Engineer: The target is a DUF1476 domain-containing protein from Hyphomicrobiales: MSALKKRARALEDEFAYQQEFMFKAQARRNALLGLWAANTMHRPDGDAYARELAMADVGAPDGAFNRVRADLRSAGVDCPDEELRDRMVVMLKDVARDMRGY

The starting nanobody, numbered sequentially along the chain, is: QVQLVESGGALVQPGGSLRLSCAASGFSLRLGNLRWYRQAPGKEREWVAGMVPFAPSNSYEDSVKGRFTISRDDARNTVYLQMNSLKPEDTAVYYCNVFRYEDYWGQGTQVTVSS

Modelled complex:
């Protein structure tokens, strides 16, 4: 394998690793969002809710955001879209740090 | 390896106080959903207190509100349950539970409230 082909495969492997990392981070972020939301709504099924939200973005961009927004609204919890987005950003940053090491 | 180890259970008189500890090793509690459960003889295990990541306040079962406080010390990787104004009905084995992407349980610590 030529030096050029070895470098190209290394770049492809790096890209795949970064995509897998980001997919896991987003799923874990959504699970944390679910725990927070279930707690805020006083739902007894918090772990189940978190597991459902972990994969809510598959095939539906903003799936977790939209579901949590709707459920909070139905439960009478006031959480503006901006605040919900800010919470998700903070959670994603913390998850990414946790995945890289404490 | 991942472990949760509870400690602090004891025999105490009614009206007394105890502080339970749950030390985690092999993973960080920082992003964990932290909980205490208890199981009295002949009863089902029941939830007592919870601390959810990023939540503004902790949650408690009605019969312990104002008497029990869940807290954590991230530097020591430990979750606590401060129990004040203890009553005979608080007698139980207390279990630490952490959900952090998956569930972890301790083996429990016995609290007995008796005169």
């Amino acid at each position: 394998m030529s030096a050029l082909k070895k470098r190209a495969r290394a770049l492809e492997d790096e890209f795949a690793y970064q995509q897998e990392f980001m997919f896991k981070a987003q799923a874990r972020r959504n699970a944390l969002l679910g725990l927070w939301a279930a707690n805020t709504m006083h739902r007894p099924d918090g772990d189940a809710y978190a597991r459902e939200l972990a994969m809510a973005d598959v095939g539906a961009p903003d799936g977790a955001f939209n579901r949590v927004r709707a459920d909070l609204r139905s439960a009478g919890v006031d959480c503006p879209d901006e605040e919900l987005r800010d919470r998700m950003v903070v959670m994603l940053k913390d998850v990414a740090r946790d995945m890289r090491g404490y | 390896q991942v472990q949760l180890v509870e400690s602090g259970g004891a025999l105490v008189q009614p009206g007394g106080s105890l502080r339970l500890s749950c030390a985690a090793s092999g993973f960080s509690l920082r992003l964990g959903n932290l909980r205490w459960y208890r199981q009295a003889p002949g009863k089902e295990r029941e939830w007592v207190a919870g601390m959810v990541p990023f939540a503004p306040s902790n949650s408690y079962e009605d019969s312990v509100k104002g008497r029990f406080t869940i807290s954590r010390d991230d530097a020591r990787n430990t979750v606590y349950l401060q129990m004040n104004s203890l009553k005979p009905e608080d007698t139980a084995v207390y279990y630490c539970n952490v959900f952090r992407y998956e569930d972890y349980w301790g083996q429990g610590t016995q609290v007995t409230v008796s005169s």

Analyst: All structures and effects discussed here are computed, and none is measured.

Engineer: What does D103L in the nanobody's CDR3 do?

Analyst: The variant is expected to be a much stronger binder and becomes the template for further edits. The aspartate sits near the target's D47, a like charge, while leucine only grazes D47 and R51. The gain probably comes from relieving repulsion.

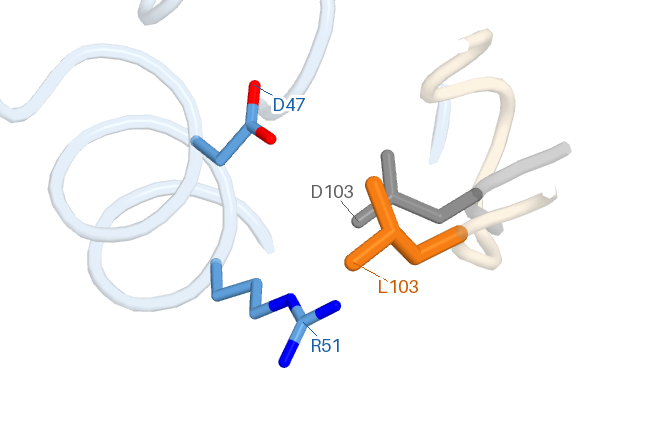
D103L beside target D47 and R51, with the old side chain gray, the new one orange and target residues blue. Only one of the repeated predictions is pictured each time, with dashes for its possible hydrogen bonds; the text goes by what most predictions agree on, which may be fewer bonds.

Engineer: And N33Y/A55Y, in CDR1 and CDR2?

Analyst: The predicted effect is strongly negative. In the template, N33 rests against target L35 and hydrogen-bonds to D47, while A55 skims W36 and N39. The variant has no reliable placement. Crowding is plausible, but neither tyrosine can be singled out.

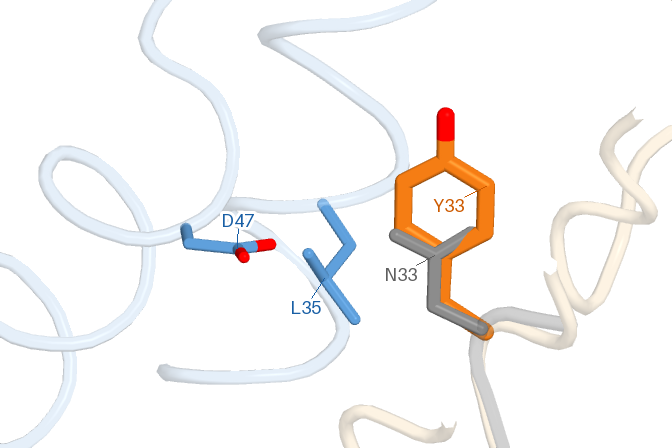
N33Y with target L35 and D47.

Engineer: What about F54H in CDR2?

Analyst: It is about level by the score, so the template stays. Phenylalanine lies against target L32, M91 and D94. Histidine keeps M91, loses L32 and hydrogen-bonds to D94, perhaps an even trade of nonpolar for polar contact.

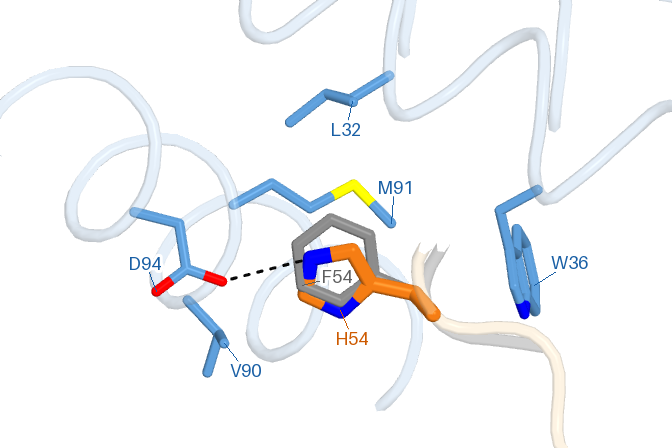
F54H among target L32, W36, V90, M91 and D94.

Engineer: How does F99N in CDR3 fare?

Analyst: It is a poorer predicted binder. The ring covers target L35, D47 and R51, whereas asparagine offers only a hydrogen bond to D47. The nanobody's N33 loses its own bond to D47, though its Y101 gains one to D98. These bonds apparently cannot replace the ring's packing.

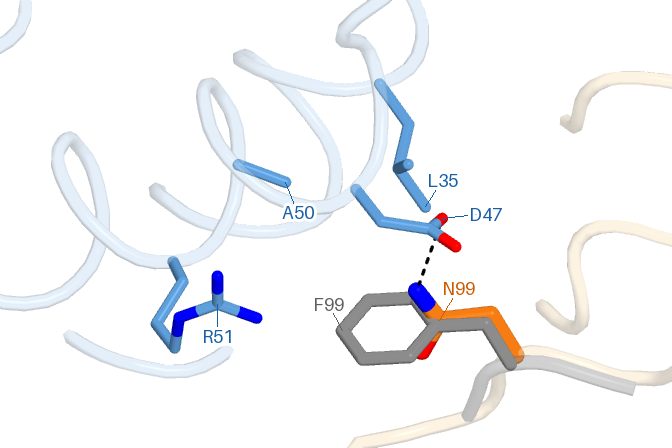
F99N with target L35, D47, A50 and R51.

Engineer: What happens with R35W in CDR1?

Analyst: This variant is far inferior by the score. Arginine forms a salt bridge with the target's D47, and with tryptophan the docking becomes uncertain. The lost charge, the added bulk or both could be responsible.

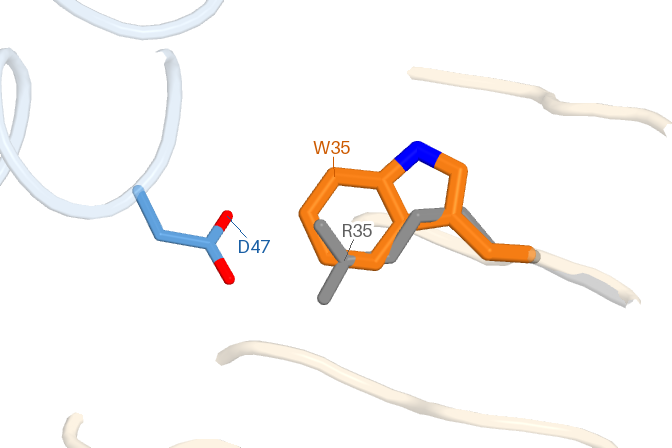
R35W near target D47, with the variant overlaid on the template's pose.

Engineer: And R30K, in the same loop?

Analyst: The predicted effect is neutral, and the edit is not kept. The template's arginine pairs with target D98, while lysine merely brushes the target's Y102. That salt bridge seems dispensable.

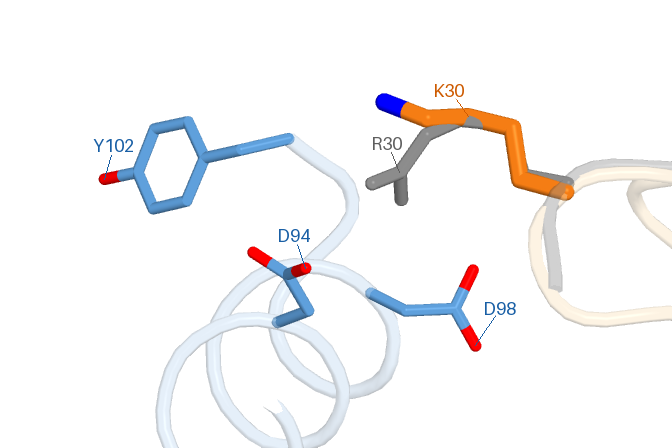
R30K with target D94, D98 and Y102.

Engineer: What about L31V/N33L, also in CDR1?

Analyst: It is expected to be a much weaker binder, with no dependable pose. The template's L31 nestles against target L32, D94, V95 and D98, and valine may be too short to do so. Leucine at 33 cannot make asparagine's hydrogen bond to D47. Either edit could account for the loss.

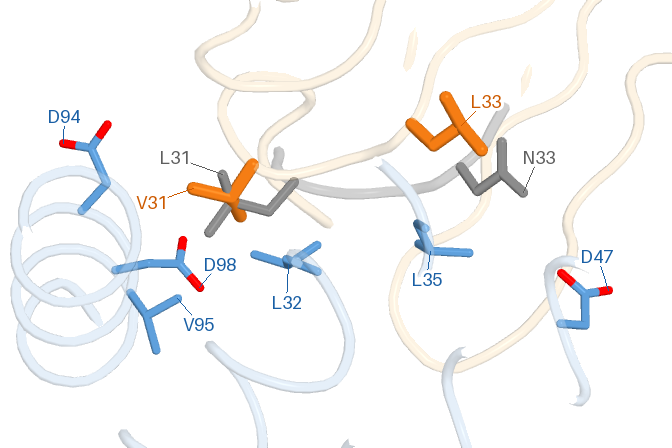
L31V/N33L among target L32, L35, D47, D94, V95 and D98.

Engineer: What does F99D do?

Analyst: The predicted effect is strongly negative. The ring's packing against target L35, D47 and R51 gives way to a negative charge beside D47. The nanobody's L31 and F54 also lose contacts, despite new hydrogen bonds elsewhere. Repulsion may explain why aspartate fares worse than asparagine.

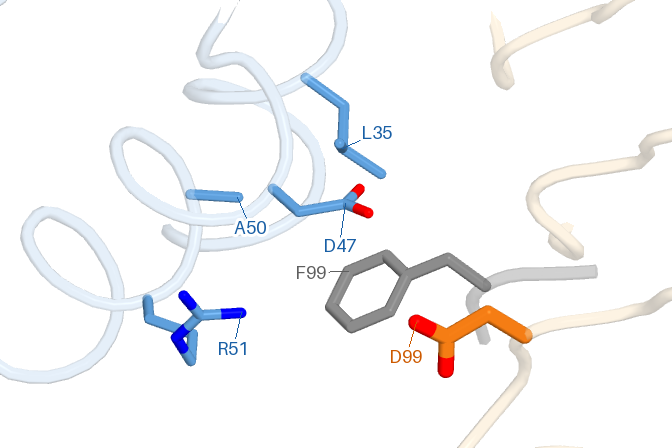
F99D with target L35, D47, A50 and R51.

Engineer: And Y101L in CDR3?

Analyst: It is a better predicted binder and becomes the template, keeping D103L. Tyrosine leans on the target's R28. Leucine instead meets A31, and its backbone hydrogen-bonds to R51. The smaller side chain may let the loop settle closer to the target's helices.

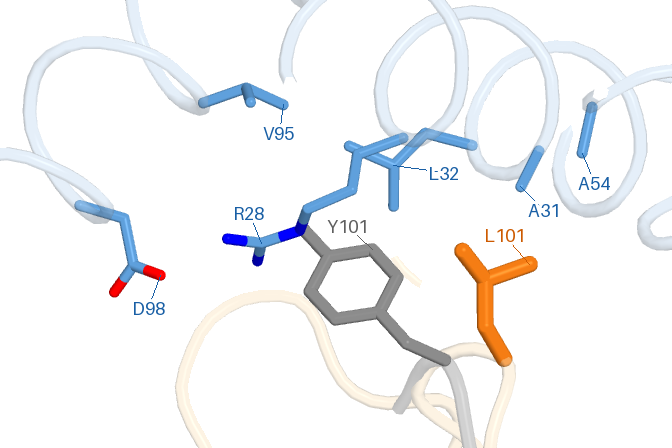
Y101L among target R28, A31, L32, A54, V95 and D98.

Engineer: How does F99L/R100K, in that loop, compare?

Analyst: It is far inferior by the score. F99 now spans target L35, D47, A50 and R51, but leucine reaches only D47. Lysine retains arginine's salt bridge to D98 and lies against R28. The nanobody's L101 shifts from A31 and R51 to R28, and its P53 loses L35. Given the other edits at 99, I suspect the missing ring, though the pair leaves that unproven.

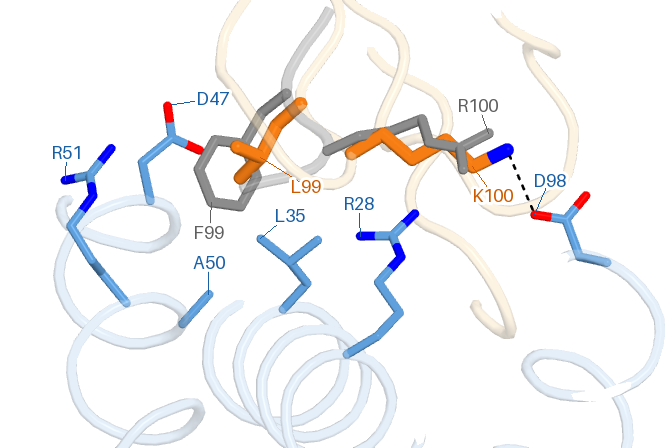
F99L/R100K with target R28, L35, D47, A50, R51 and D98.

Engineer: What about F54W?

Analyst: The variant is a much poorer predicted binder, and its placement is uncertain. Phenylalanine fits against target L32, M91 and D94, and histidine is tolerated there, so tryptophan's double ring may be too large.

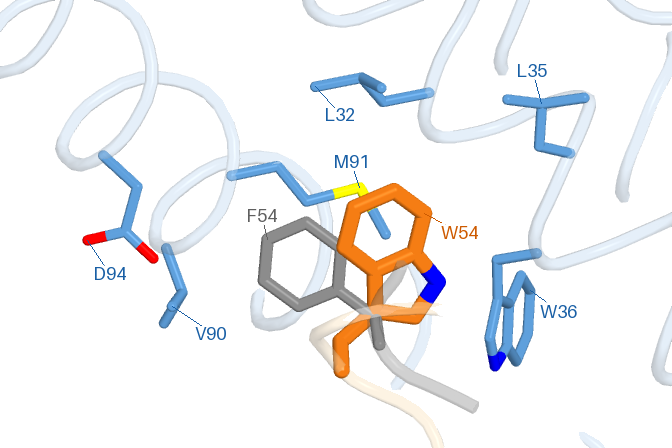
F54W among target L32, L35, W36, V90, M91 and D94.

Engineer: And its CDR2 neighbor, with P53R?

Analyst: That is expected to be a far weaker binder, with no convincing pose. Proline sits on the target's L32 and L35. A long, charged side chain probably suits those leucines poorly, and the loop may also need proline's rigidity.

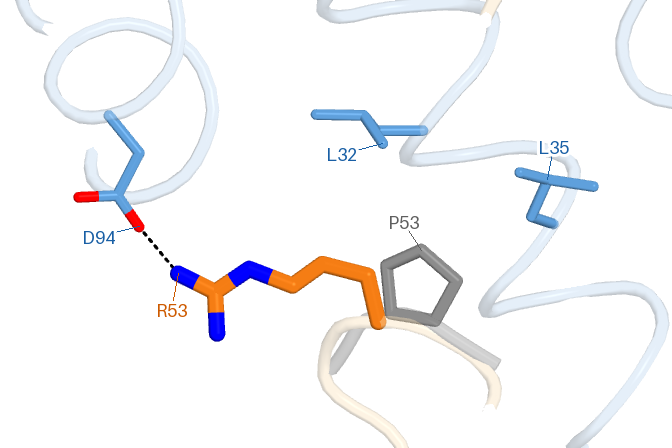
P53R with target L32, L35 and D94.

Engineer: What does S28T in CDR1 do?

Analyst: The score is essentially unchanged, so serine stays. Both residues make only glancing contact with target D98, and the extra methyl group seems to add nothing.

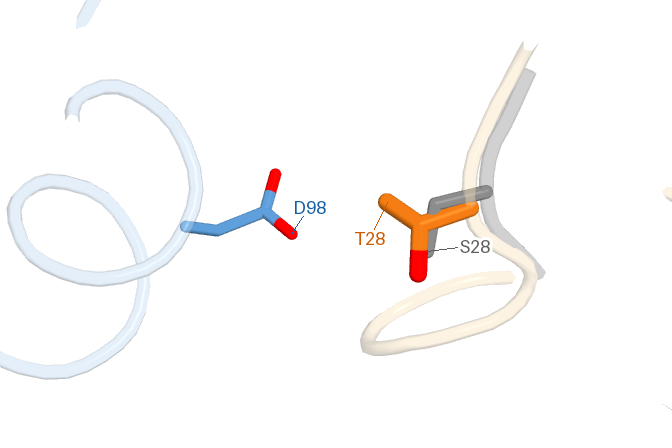
S28T near target D98.

Engineer: How about F99I?

Analyst: The predicted effect is strongly negative. Phenylalanine covers target L35, D47, A50 and R51, while the isoleucine variant cannot be placed with confidence. Being hydrophobic appears insufficient here, and a broad, flat ring probably matters.

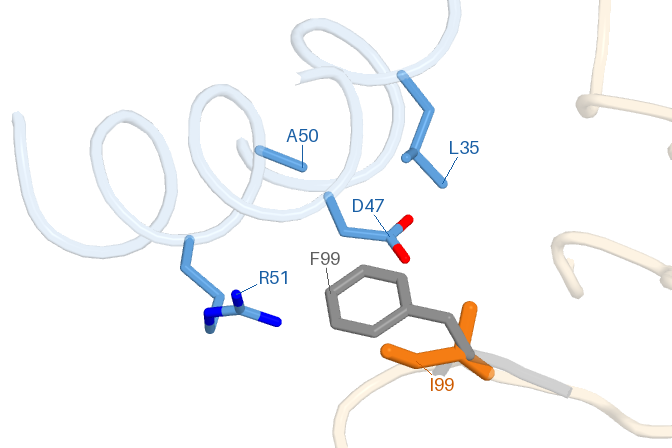
F99I with target L35, D47, A50 and R51.

Engineer: And F54Y/R100K, across CDR2 and CDR3?

Analyst: It is superior by the score, and both edits join the template. Tyrosine keeps phenylalanine's packing on target L32 and M91, adds W36 and hydrogen-bonds to D94. Lysine preserves the D98 salt bridge without arginine's close approach to the positive target R28. Either could help, and neither is tested alone.

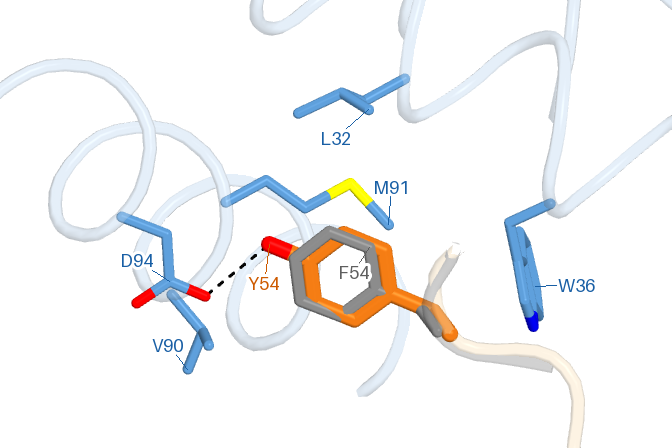
F54Y among target L32, W36, V90, M91 and D94.

Engineer: What about P56D in CDR2?

Analyst: The predicted effect is negligible, and the template stands. Proline only skims the target's N39 and aspartate makes no lasting contact, so this position seems peripheral.

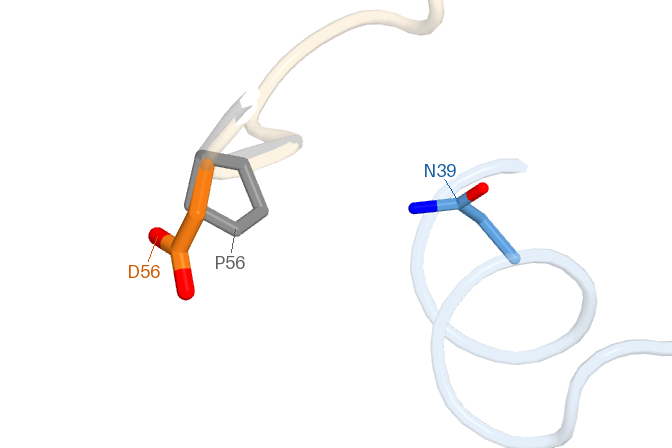
P56D near target N39.

Engineer: Which design comes out best overall?

Analyst: The one carrying F54Y/R100K/Y101L/D103L, a far better predicted binder than the start, with a confidently modelled interface: QVQLVESGGALVQPGGSLRLSCAASGFSLRLGNLRWYRQAPGKEREWVAGMVPYAPSNSYEDSVKGRFTISRDDARNTVYLQMNSLKPEDTAVYYCNVFKLELYWGQGTQVTVSS

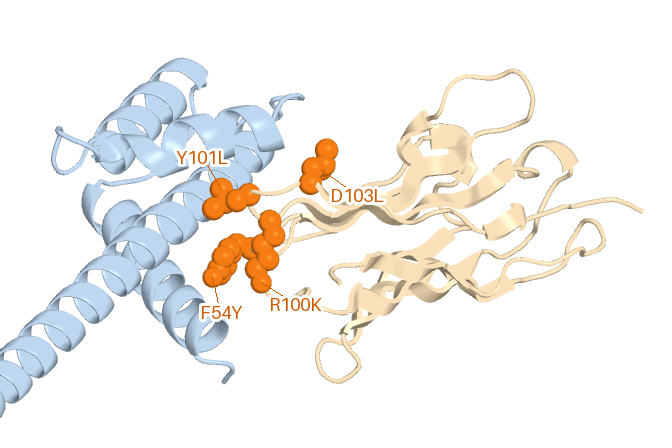
The final complex, with the target pale blue, the nanobody pale orange and side chains that differ from the start as orange spheres.

Engineer: So what does this target want from a binder?

Analyst: The predictions favor nonpolar coverage of its helices around L32, L35 and M91. On the nanobody, that means leucine at 31, valine at 52, proline at 53, phenylalanine at 99 and a single ring at 54. Tyrosine at 54 can also bond to target D94, though its benefit appears only alongside R100K. Leucine at 101 is preferred to tyrosine, meeting target A31 while its backbone bonds to R51.

They also favor partners for the target's aspartates: the nanobody's R35 and N33 for D47, and a positive residue at 100 for D98. Nanobody positions 28, 30 and 56 tolerate the edits tried. The things to avoid are negative charge near target D47, as at nanobody positions 99 and 103, losing the ring at 99, tryptophan at 35 or 54, and arginine at 53.